Q: The target is a Tudor domain-containing protein from Dreissena polymorpha, or possibly one domain of it, and the binder is an 86-residue helical minibinder.

Target: MDVLRKKLKDAEEENVQLKEKLKKTEDEVKLVKNMKRKTDASDGNQKKNNSKGEFAVGQKVWALYTDEKSYPAKIIACNGESYKVMFFEDKIQHEVELNGLRPFGKQLD

Starting design: SSEAARIAAIAEIATEALSKALTAFQNGEISQDTANDVIAENIPLTRQVVENDPEKKAKFEAVYDAMADGELTTEEGMKGFLGVLS

Predicted structure:
Amino acid sequence: MDVLRKKLKDAEEENVQLKEKLKKTEDEVKLVKNMKRKTDASDGNQKKNNSKGEFAVGQKVWALYTDEKSYPAKIIACNGESYKVMFFEDKIQHEVELNGLRPFGKQLD
Amino acid sequence: SSEAARIAAIAEIATEALSKALTAFQNGEISQDTANDVIAENIPLTRQVVENDPEKKAKFEAVYDAMADGELTTEEGMKGFLGVLS
């Protein structure tokens, strides 16, 4: 009984740490977007810049990797006609041409 | 047993994050980019939850591939991954 309670307690502590990290990320992103929304009037015109074939630093994308599959990534730099991204799952950085990038959600007009 | 508890905890975290993001997005409280961030952060968690459940893993891969191919809106993506976790 005591061994089982300790294992459950350890798992609950890991759960709390994961939950706090996720909640912190949610809160930070929400706070930043609320501030941007007040400045931007939240009309959703940001789609126009994506249709010009350009992506902004910080933007979430599906980035093509060397295995010819696309993975979730974030733009961290723009180098002329190519973009440097960092993949969410493993933090690997990779350079991708515009052809290898897609917006994260389906574009609606 | 301790792995099962960890998986259940991860599933609870991912479900809560995606559910809150979906509600906030539907209410106009967060942007599409913010909701996309929540999806991207929770894809690896959802993958861990389903890796030992072949039926849910197949559902995960279907939603994942549809999003990667640009076939789902952000709202549809959140709903899809919530369905995988349920």

How does the binder sit?

A: All structures and binding outcomes here are computed, and none is measured. The binder's N36, I39, A40 and E41, on helix 2, lie against the target's F88 and F104, while its Y64, M67 and A68, on helix 3, cover the target's W62. Salt bridges join binder E16, D33 and R47 to target K19, K60 and E89, respectively. The binder loop carrying L72 and T73 runs along the target's K106 and L108.

Q: Each mutant is compared with the template, the best design so far. What does N36D do?

A: The modelled interface improves, and this mutant becomes the template. The asparagine rests on the target's F104; the aspartate keeps that contact and also reaches K60. A negative charge beside that lysine plausibly helps. Binder D33 gains a backbone hydrogen bond to K60, although binder I43 eases away from W62 and the loop lets go of K106.

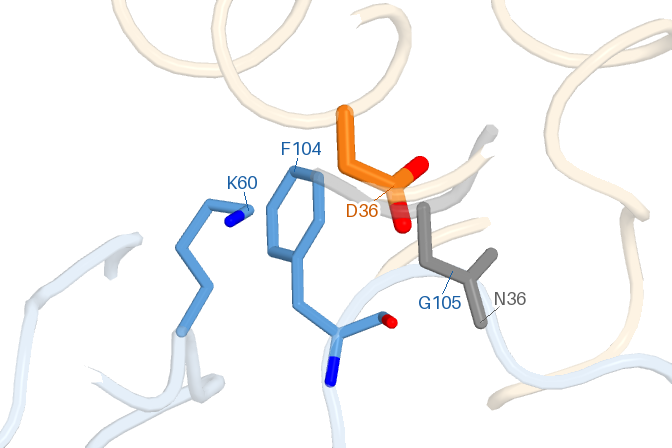
N36D with the target's K60, F104 and G105, showing the old side chain in gray, the new one in orange and target residues in blue. Throughout, dashed lines are the polar contacts of just the one model drawn; the text follows the consensus of the predictions, so the two can differ.

Q: What about I43W, also on helix 2?

A: It comes out behind in the prediction. The isoleucine only grazes the target's W62 and P72, whereas tryptophan presses against both. But the pose shifts, parting binder T34 from target T25 and binder Y64 from P72. The large ring seems to make room at its neighbours' expense.

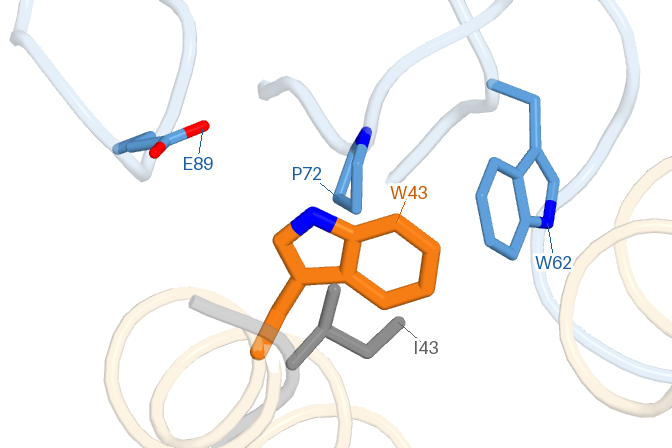
I43W with the target's W62, P72 and E89, the old binder laid onto the new pose.

Q: And E29M, in a binder loop?

A: Predicted binding is about the same. Methionine removes a negative charge near the target's E26 and just brushes V29. The pose moves and binder E16 loses its salt bridge to K19, which may offset any relief from repulsion.

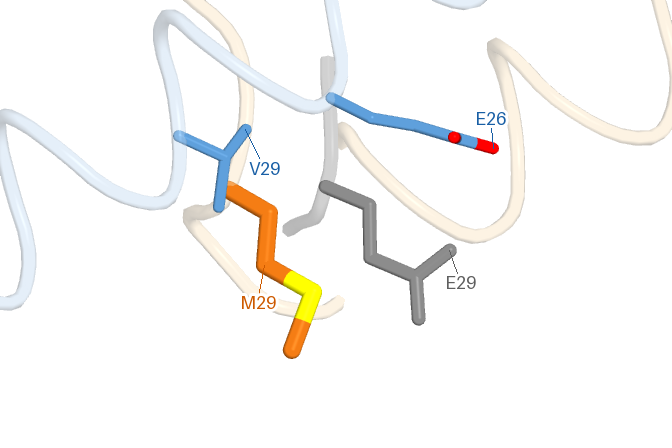
E29M with the target's E26 and V29.

Q: How does I43F fare?

A: It is expected to reduce affinity. Like tryptophan, phenylalanine settles against the target's W62 and P72 and displaces the binder. Binder D33 loses its backbone hydrogen bond to K60, E41 leaves F88, and Y64 leaves P72. Both results suggest that an aromatic ring is too bulky here.

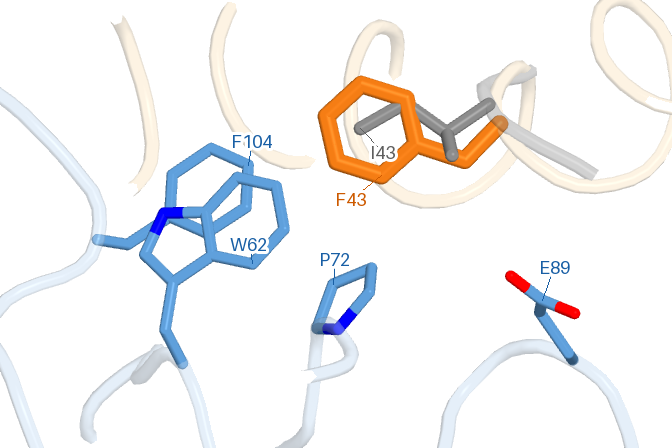
I43F with the target's W62, P72, E89 and F104, the old binder laid onto the new pose.

Q: What happens with A68K, on helix 3?

A: Predicted binding is stronger, so A68K joins N36D in the template. Lysine keeps alanine's contact with the target's W62 and is long enough to add a backbone hydrogen bond with R102. Binder D37 gains a salt bridge to K74 and I43 meets F104, while binder M67 leaves W62 and Y64 loses a hydrogen bond to the S70 backbone. The benefit may come from this wider resettling as well as the longer side chain.

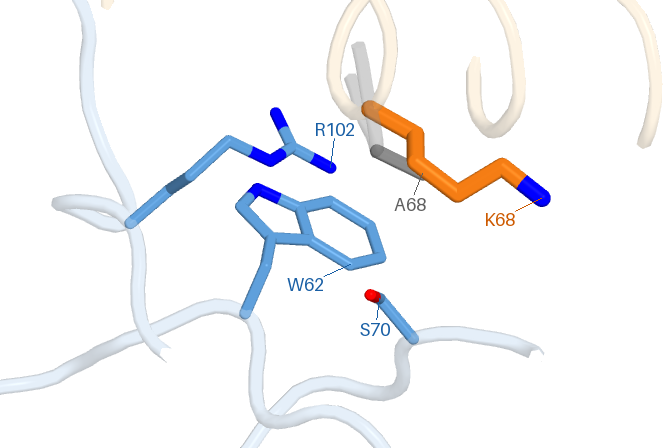
A68K with the target's W62, S70 and R102.

Q: What does F81Y do on helix 4?

A: The prediction stays level. Neither ring makes lasting contact with the target, so the added hydroxyl has no evident partner there.

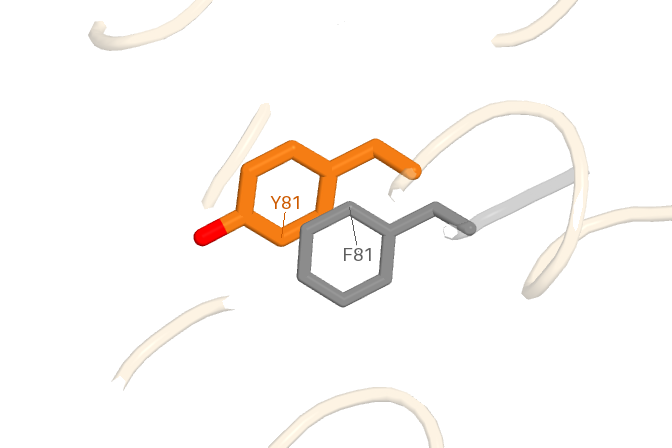
F81Y, with no target residue close enough to be drawn.

Q: And reversing a charge with K68E?

A: It is expected neither to help nor to hurt, and lysine stays. Glutamate still lies on the target's W62 but hydrogen-bonds to S70 instead of R102. Binder Y64 regains the S70 backbone and M67 regains W62, while I43 leaves F104 and Y64 leaves P72. Since either charge serves, a longer side chain with a polar tip probably matters more than the sign.

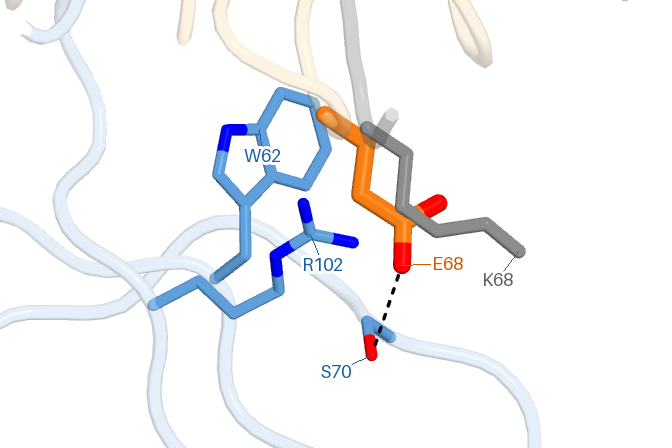
K68E with the target's W62, S70 and R102.

Q: How does Y64R compare?

A: It comes out roughly even in the prediction. Tyrosine touches the target's W62 and P72, whereas arginine keeps only W62. The pose shifts, bringing binder I43 onto both and M67 onto W62, while binder E16 loses its salt bridge to K19. The neighbours may be making up for the missing ring.

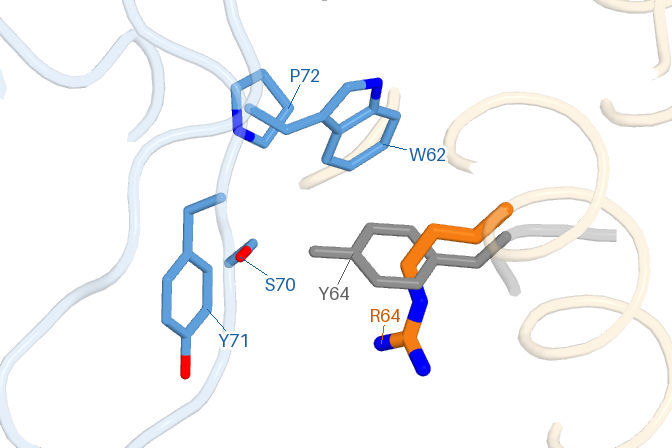
Y64R with the target's W62, S70, Y71 and P72.

Q: And Y64W?

A: The modelled interface deteriorates sharply. Tryptophan keeps the target's W62 and P72 and adds Y71, and binder I43 now touches E89. These contacts do not explain the drop. Perhaps the rigid double ring fits poorly where tyrosine or a flexible arginine can adapt.

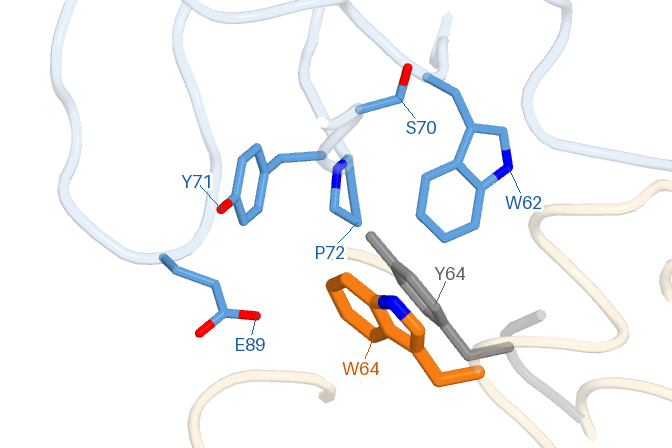
Y64W with the target's W62, S70, Y71, P72 and E89.

Q: What about D33G, on helix 2?

A: Predicted binding is much weaker. Aspartate forms a salt bridge with the target's K60, whereas glycine offers only a backbone hydrogen bond. Binder D37 also loses its salt bridge to K74. Charge pairing with these lysines appears important, and glycine may additionally loosen the helix.

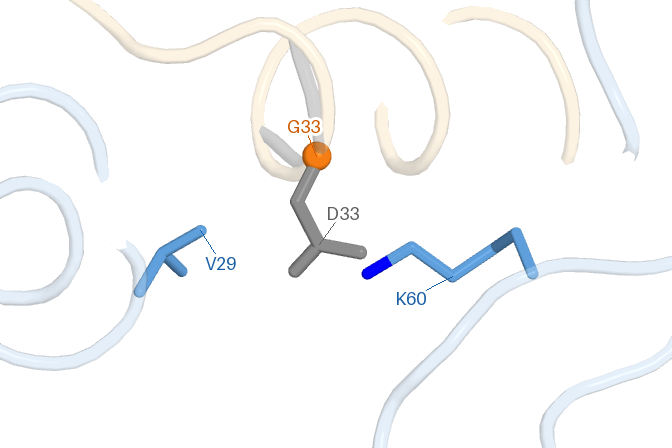
D33G with the target's V29 and K60, the old binder laid onto the new pose.

Q: What does I39L do?

A: This mutation is expected to enhance affinity, and it enters the template. Both side chains rest on the target's F104, so the contacts alone do not account for the gain. Leucine branches farther from the backbone, and may fit the ring better or suit the helix more.

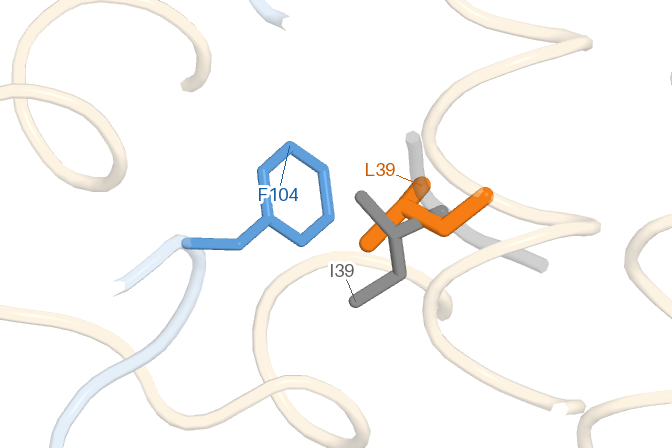
I39L with the target's F104.

Q: And the same swap one turn along, I43L?

A: The modelled interface holds about steady, so isoleucine remains. In this template it sits against the target's F104, and leucine does likewise, although binder T73 slips off K106. Either medium-sized aliphatic side chain seems to fill the space.

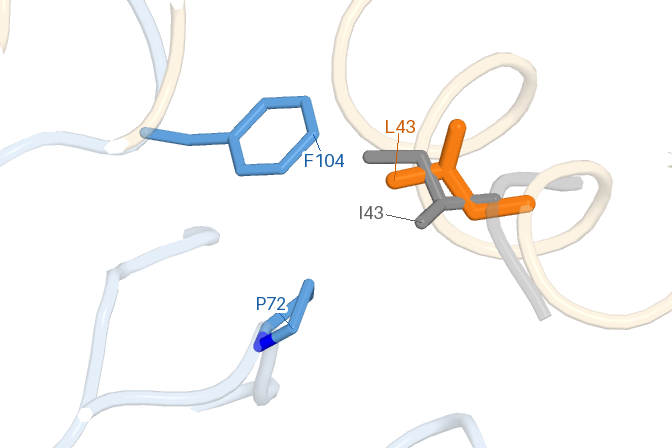
I43L with the target's P72 and F104.

Q: How about I43A?

A: It falls far behind in the prediction. Alanine loses the hold on the target's F104 and finds no lasting replacement. Binder R47 loses its salt bridge to E89, and T73 leaves L108. Taken together, the mutants at this position suggest a size window, with alanine too small and aromatic rings too large.

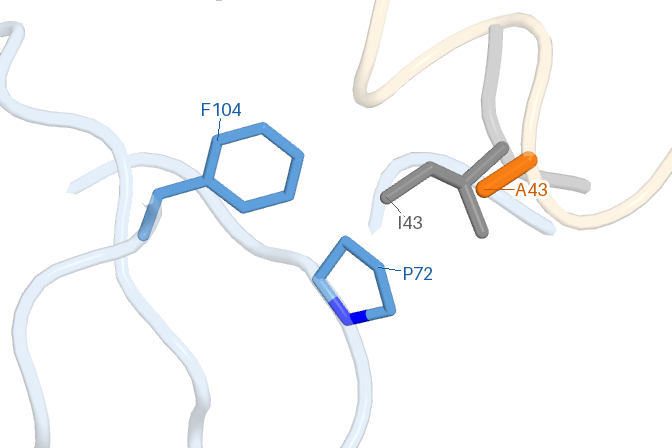
I43A with the target's P72 and F104.

Q: What happens with R6N, on helix 1?

A: Predicted affinity hardly moves. Arginine has no persistent partner on the target, while asparagine touches L4. Binder E3, L45 and Q48 also meet target L4, A11 and K7, respectively. These extra contacts along the target's helix apparently add little.

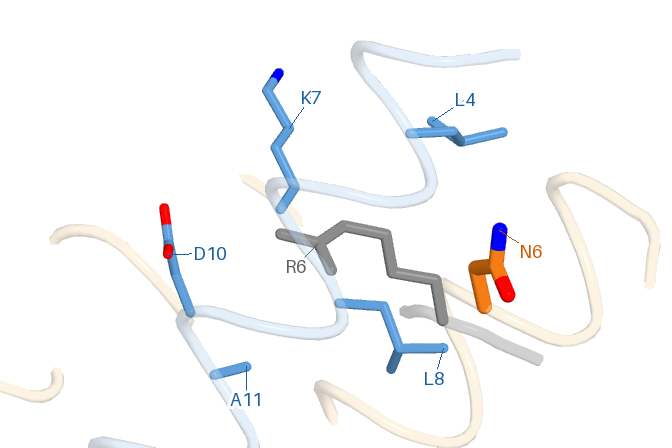
R6N with the target's L4, K7, L8, D10 and A11.

Q: And E41T, on helix 2?

A: Predicted binding is neither stronger nor weaker. Glutamate lies against the target's F88 and K21, forming a salt bridge with the lysine. The shorter threonine gives these up and touches L18 instead. Either that salt bridge is worth little or the new nonpolar contact compensates.

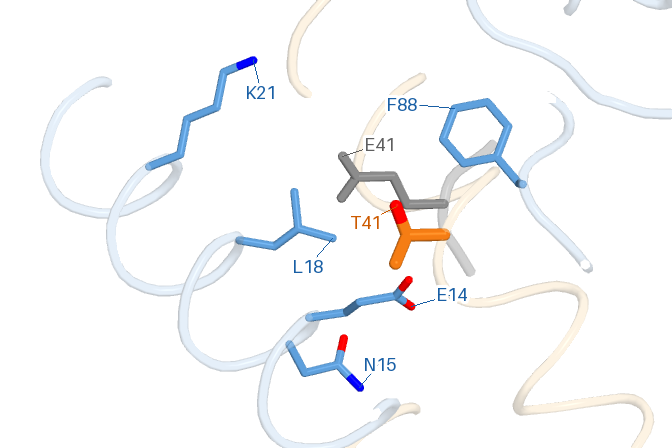
E41T with the target's E14, N15, L18, K21 and F88.

Q: What does L72Q do in the loop?

A: The prediction is essentially unchanged. Both residues hydrogen-bond to the target's K106 from backbone to backbone, which probably explains why the side chain can vary. Binder T73 loses its contact with K106 at no apparent cost.

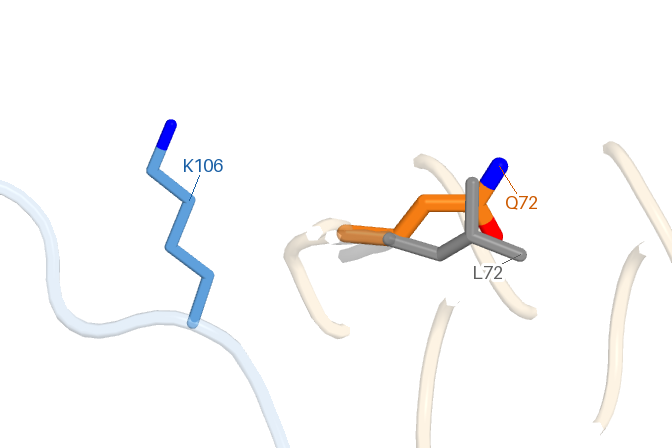
L72Q with the target's K106.

Q: Which design is best overall?

A: The one carrying N36D, I39L and A68K, which comes out far ahead of the start in the prediction and has a confidently modelled interface. Its K68 still rests on the target's W62, though the hydrogen bond with R102 does not persist.

Final design: SSEAARIAAIAEIATEALSKALTAFQNGEISQDTADDVLAENIPLTRQVVENDPEKKAKFEAVYDAMKDGELTTEEGMKGFLGVLS

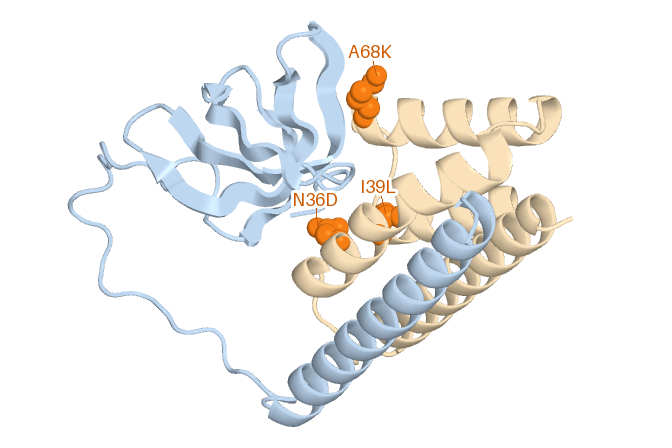
The whole final complex, with the target in pale blue, the binder in pale orange and the side chains that differ from the start as orange spheres.

Q: What does this target want from a binder?

A: The predictions favor a helix that pairs an acidic patch with a well-fitted hydrophobic one. Aspartates at binder positions 33, 36 and 37 face the target's K60, with D37 also reaching K74. Leucine at 39 and isoleucine or leucine at 43 cover the target's F104. Binder A40 against F88 and F104, and R47 paired with E89, complete that face, though neither is varied here.

Over the target's W62, the predictions favor tyrosine or arginine at binder position 64 and a long polar side chain of either charge at 68. Binder positions 6, 29, 41, 72 and 81 each tolerate the substitution tried. The changes expected to hurt are glycine at 33, alanine or an aromatic ring at 43, and tryptophan at 64, even where the bigger side chain touches more of the target.